Minibinder designs against a VRR-NUC domain protein

A tryptophan near the target's N terminus marked one end of the binding site, which ran along a short helix into a proline-containing loop. The target was a VRR-NUC domain-containing protein from Pseudomonadota, and the binder was a helical protein of 93 residues. All structures and binding outcomes were computational estimates, and none was measured.

Target: MQWADLESALDASPLFPVERPDGRKHLSELARVIEFRDLVRTCTRGVHVHAIPNAAKRGFKAQAQAKKEGMVAGVFDLCVTWQPRGNSRGVAWPEFKGYDASGKAGSLSQAQIDWGNAHFRMGHAVACFFSPERALEWLASHGAPVVGRIAA

Starting design: MSEKGRRIAKRIIDKFDLLASNEENKENAINFGVKILNVFSKMKKSKKVKKVVKEAKKKIAETPPEDYDKLLKIAKDAIDEVLEIIEEEEEEN

Here is the predicted structure of the unmutated complex.
């Protein structure tokens, strides 16, 4: 009995980087995504960010259609791409979390952990951040062309 | 300890060490260690195991959150100690 609970915990924990909440309780997840997109626009060249649309429209009919179209639970919300070079694949999926109105830090759902682990096992760049600046540094470590010579 | 238990214990230690060896994953290693300790505390009725987990969580709460090396040591030492207790208690039966 008890060993199965440990196996579940082993399988359910992230294999990819997960930043701890950064204490900036006034910043929602959306505010952080906006800041991150602005950092990419101003501090990189040839790096593109897009959101993966959540087809979670209202109603069961819309959800059933999204599943037929191939929507997968747990997909990270942002996809970042650049021209591959060397060992870089030119793609990364940062997931952002923030604080809600009551000051509670967001966390990854199990579906997000499963999706991220599957992609991490494939060798893809996946990670979870609160800090947009740390996400940008992480992109640079994976070969994204960051042009912040002023920050150097 | 059963053969299955030994394999799971090795997987726990190997995963913790793998995560802890990567600078980007040190926070994840700490979180994994706490999660494992919580499962140990719930799955065993041993007072010794519950005491080790309680003390480890207290030490973690008292440690600056940026002191990853200290946090990692607290978590690893607690996991190792819990596994020793489980092995000793199963040998007594």

The starting design, the first baseline, laid its first two helices against target Trp3, Leu6 and Leu10 and the loop around Leu15.

1. L18F+M43Y+E66V. Binder Met43, in a loop, lay against target Gln2, Trp3 and Leu6, while Leu18 and Glu66 had no lasting contacts. The design ranked higher and became the baseline. Phe18 reached target Phe120, Tyr43 settled on target Met1, and Val66 made no steady contact. The new aromatic pairing may have helped, though no change was tested alone.

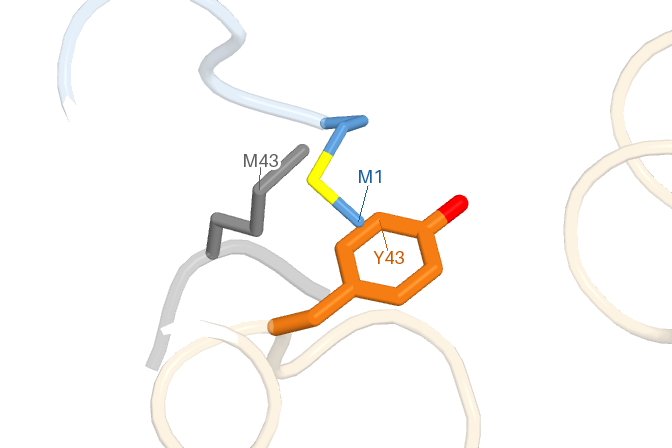
M43Y beside target Met1, with the old binder laid onto the new pose (old side chain gray, new orange, target residues blue). These views use one predicted model apiece and draw its polar contacts as dashes; the text goes by what most predictions agree on, which may be fewer bonds.

2. E24Q+F32I+I36V. On binder helix 2, Glu24 hydrogen-bonded to target Ser141, Phe32 covered Leu10 and Ser13, and Ile36 touched Leu6. This design scored far below the baseline and could not be placed reliably. Shrinking two hydrophobic side chains may have loosened the packing on the target helix.

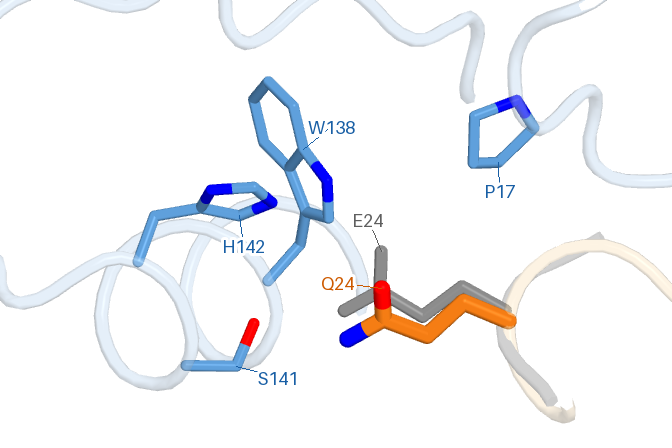
E24Q laid onto the earlier pose, near target Pro17, Trp138, Ser141 and His142.

3. K4T+I12V+K35T. Binder Lys4 grazed target Trp3 and Glu7, Ile12 sat on Leu6 and Leu10, and Lys35 rested on Ala9. The modelled interaction got weaker. Val12 kept both leucines, but Thr4 lost contact and Thr35 hardly reached Ala9, suggesting that the shorter side chains covered too little surface.

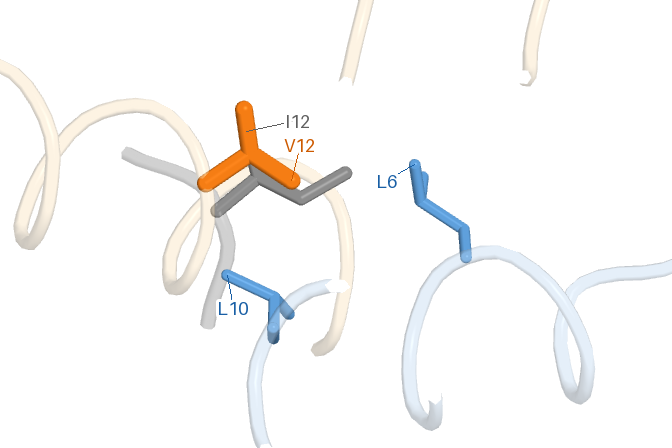
I12V with target Leu6 and Leu10.

4. L19M+N28Q+Y43K. Binder Leu19 touched target Leu15, Asn28 hydrogen-bonded to the backbone of Pro14 and Phe16, and Tyr43 lay on Met1. The result was a poorer predicted binder. Met19 kept Leu15, and Lys43 formed a salt bridge with target Asp5, but the longer Gln28 only brushed the loop. Losing the backbone bonds or the tyrosine packing may have outweighed the new charge pair.

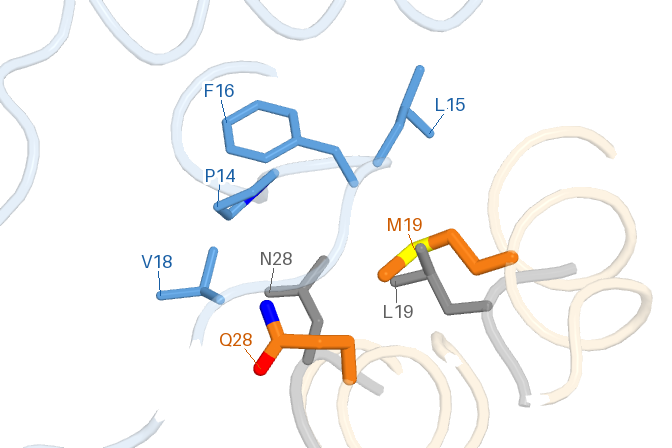
N28Q and L19M with target Pro14, Leu15, Phe16 and Val18.

5. G5E+K15E+E27A. Binder Gly5 skimmed target Trp3, Lys15 hydrogen-bonded to the backbone of Leu10 and Ser13, and Glu27 formed salt bridges with Arg20 and Arg134. The design ranked far lower. Glu5 bonded to target Trp3 and Glu15 paired with Arg121, while Ala27 made no steady contact. Unlike lysine, glutamate cannot donate hydrogen bonds to backbone carbonyls, so the charge reversal probably removed an anchor.

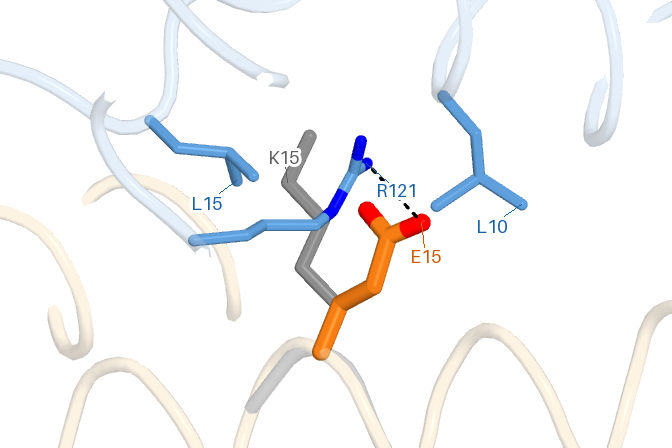
K15E with target Leu10, Leu15 and Arg121, the old binder laid onto the new pose.

6. N25H+I36F+I86V. Binder Asn25 bonded to the backbone of target Leu15 and touched Phe16 and Pro17; Ile36 met Leu6, and Ile86, on helix 4, met Met1 and Trp3. The design fell far below the baseline, with no trustworthy pose. The rings introduced at 25 and 36 may have crowded the interface.

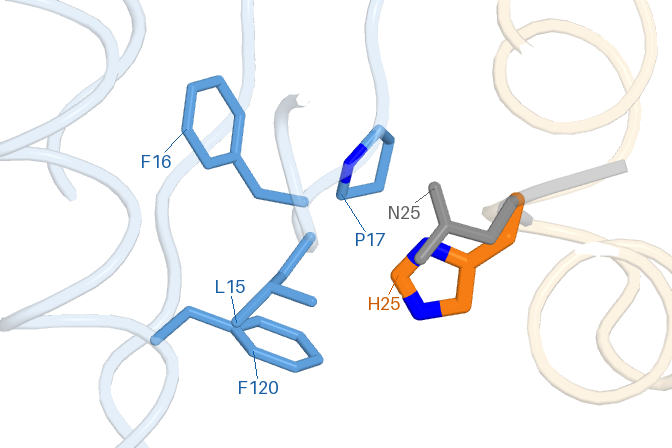
N25H with target Leu15, Phe16, Pro17 and Phe120.

7. N28A+Y43M+N93D. Binder Asn28 held the target loop's backbone, Tyr43 touched target Met1, and the terminal Asn93 had no steady partner. This was a much poorer predicted binder, and its placement was uncertain. Met43 had been compatible with a defined pose in the starting design, which cast some suspicion on Ala28, whose side chain cannot hydrogen-bond.

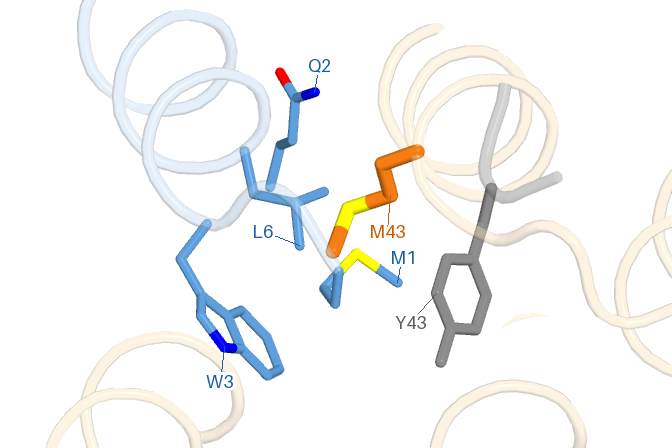
Y43M laid onto the earlier pose, near target Met1, Gln2, Trp3 and Leu6.

8. D14E+N28Q+E90D. Binder Asp14 had no regular contact, Asn28 bonded to target Pro14 and Phe16, and Glu90 grazed Met1 and Trp3. The design scored below the baseline. Gln28 leaned on target Val18 without those backbone bonds, and neither new acidic residue engaged the target. The lost bonds were the likeliest cost.

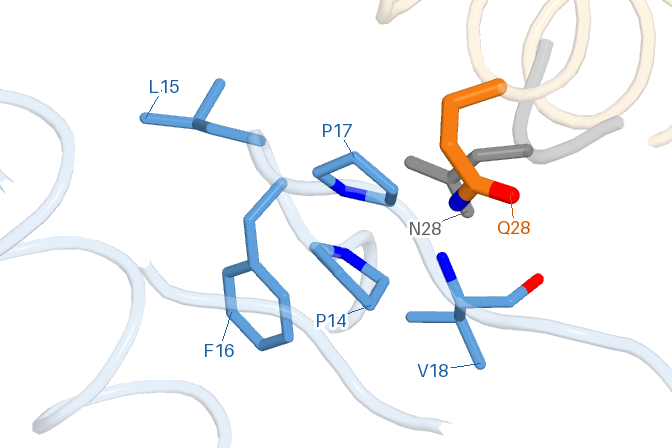
N28Q with target Pro14, Leu15, Phe16, Pro17 and Val18.

9. L19M+N25A+N28Q. Binder Leu19 touched target Leu15, and Asn25 and Asn28 both bonded to the backbone of the same loop. The modelled interaction got much stronger, and this design became the baseline. Met19 stayed on Leu15 and Gln28 again only brushed the loop, but binder Ala25 and Asn22 now packed on target Phe120. Binder Glu24 lay against Pro17, Phe120 and His142 and hydrogen-bonded to Trp138 and His142. The small alanine may have let helix 2 settle onto this aromatic patch. Design 4 shared L19M and N28Q, which pointed to Ala25, although that design also lacked Tyr43.

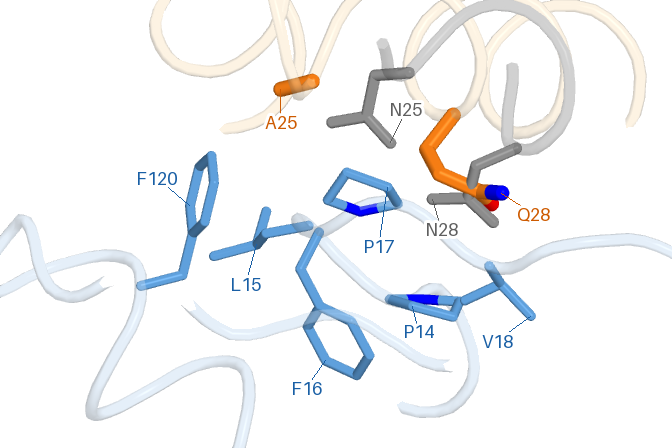
N28Q and N25A with target Pro14, Leu15, Phe16, Pro17, Val18 and Phe120.

10. E24V+A25D+V39I. Binder Glu24 bonded to target Trp138 and His142, Ala25 touched Phe120, and Val39 sat on Asp5 and Leu6. The design ranked far lower, and no dependable complex emerged. Valine could not supply the hydrogen bonds, and aspartate probably suited the phenyl ring poorly.

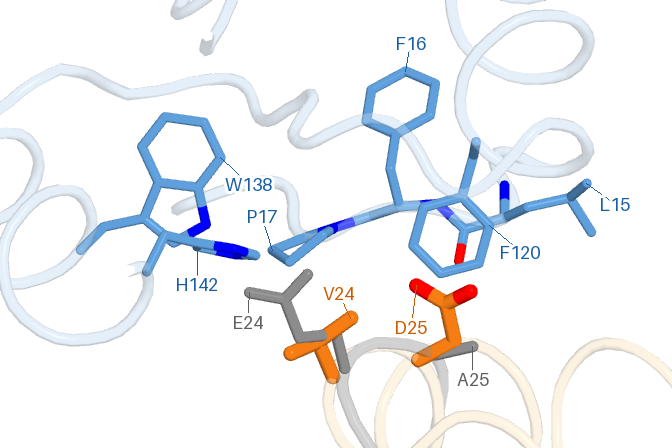
E24V and A25D laid onto the earlier pose, near target Leu15, Phe16, Pro17, Phe120, Trp138 and His142.

11. I8N+F18A+E24K. Binder Ile8 packed against target Trp3 and Glu7, Phe18 against Leu15, Phe120 and Arg121, and Glu24 against the aromatic patch. Predicted binding was far weaker, with the pose unresolved. The changes stripped hydrophobic surface from both ends of the site and removed a hydrogen-bond acceptor, any of which could have mattered.

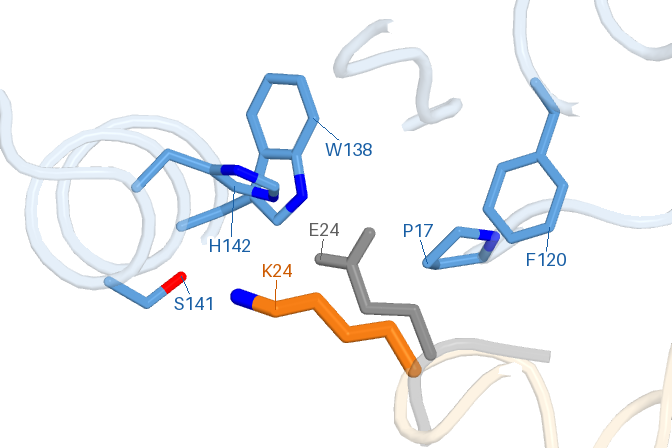
E24K laid onto the earlier pose, near target Pro17, Phe120, Trp138, Ser141 and His142.

12. N22L+I36T+Y43W. Binder Asn22, in a loop, touched target Phe120, Ile36 touched Leu6, and Tyr43 touched Met1. The design scored far below the baseline. Leu22 kept Phe120, Trp43 shifted to target Gln2, Trp3 and Leu6, and Thr36 scarcely reached Leu6. Binder Glu24 also left Phe120. Thinner packing at 36 and around the aromatic patch may both have contributed.

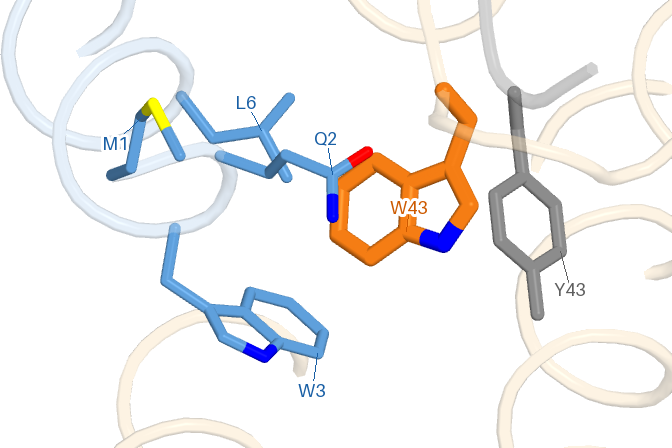
Y43W with target Met1, Gln2, Trp3 and Leu6.

13. I8L+M19I+V39Y. Binder Ile8 met target Trp3 and Glu7, Met19 met Leu15, and Val39 met Asp5 and Leu6. A much poorer predicted binder resulted. Leu8 and Ile19 kept the same partners, while Tyr39 retained only Leu6. Other binder residues lost packing on target Trp3, Leu10 and Phe120, so the altered shapes may have nudged the whole binder out of place.

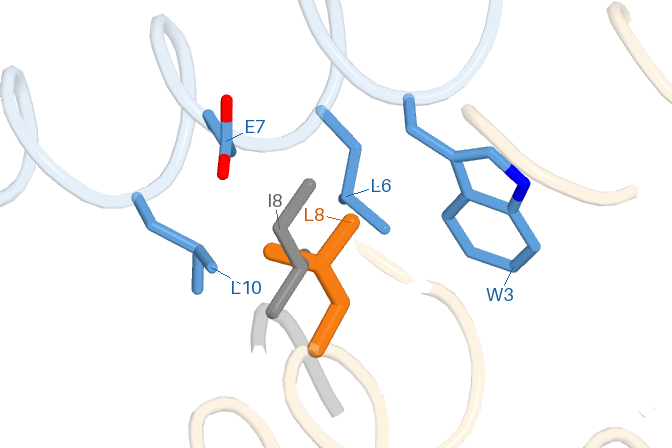
I8L with target Trp3, Leu6, Glu7 and Leu10.

14. E24Y+E27K+V39I. Binder Glu24 bonded to target Trp138 and His142, Glu27 grazed Arg20, and Val39 lay on Asp5 and Leu6. The modelled interaction became much weaker. Tyr24 still packed on Phe120 and His142 but traded the side-chain bonds for one to the backbone of target Ser141. Ile39 kept its partners, and Lys27 found none. The lost bonds, and a positive charge near target arginines, were plausible causes.

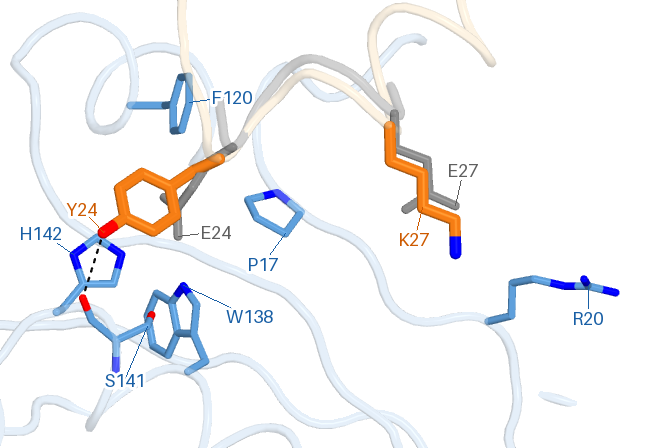
E24Y and E27K with target Pro17, Arg20, Phe120, Trp138, Ser141 and His142.

15. G5N+I12D+I36L. Binder Gly5 skimmed target Trp3, Ile12 covered Leu6 and Leu10, and Ile36 touched Leu6. The design ranked far lower and lacked a credible pose. Burying a charged aspartate against leucines was probably costly.

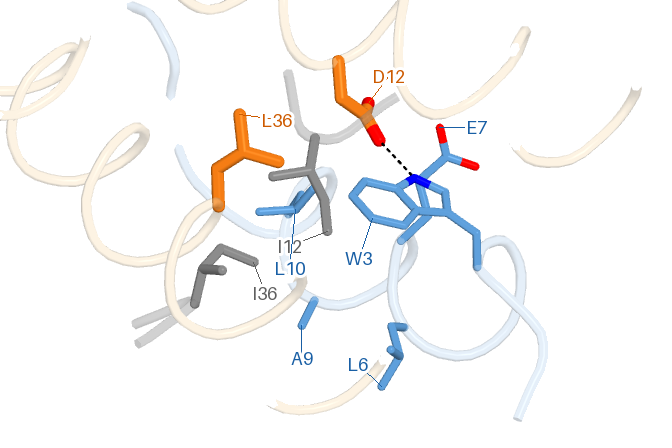
I12D and I36L with target Trp3, Leu6, Glu7, Ala9 and Leu10.

Design 9 was the best overall. It carried L18F+L19M+N25A+N28Q+M43Y+E66V, ranked far above the starting design and had a confidently predicted interface.

Final design: MSEKGRRIAKRIIDKFDFMASNEEAKEQAINFGVKILNVFSKYKKSKKVKKVVKEAKKKIAETPPVDYDKLLKIAKDAIDEVLEIIEEEEEEN

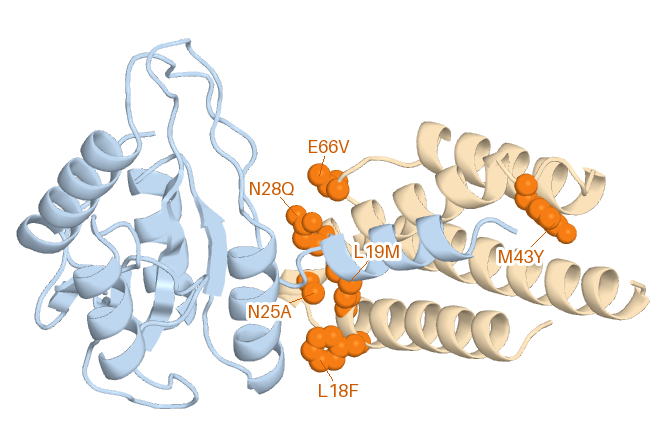
The final complex, with the target pale blue, the binder pale orange and side chains that differ from the start as orange spheres.

The predictions favored a hydrophobic binder face over target Trp3, Leu6 and Leu10, built from Ile8, Ile12, Phe32, Ile36, Val39 and Phe40, with Tyr43 and Ile86 covering target Met1. Along its edge, binder Arg7 and Arg11 paired with target Glu7, Arg11 also paired with Asp11, and Lys15 bonded to the backbone. At the other end, the favored arrangement put an aromatic ring at binder position 18 and a small side chain at 25 against target Phe120, with Glu24 bonding to Trp138 and His142. Asn28's backbone bonds appeared useful early but were dispensable in the design with Ala25.

Because changes always came in groups, the cautions remained inferences. The predictions argued against replacing binder Glu24 or Ile36, reversing the charge at 15, shrinking or charging Ile12, enlarging Val39, and putting a bulky or charged residue at 25.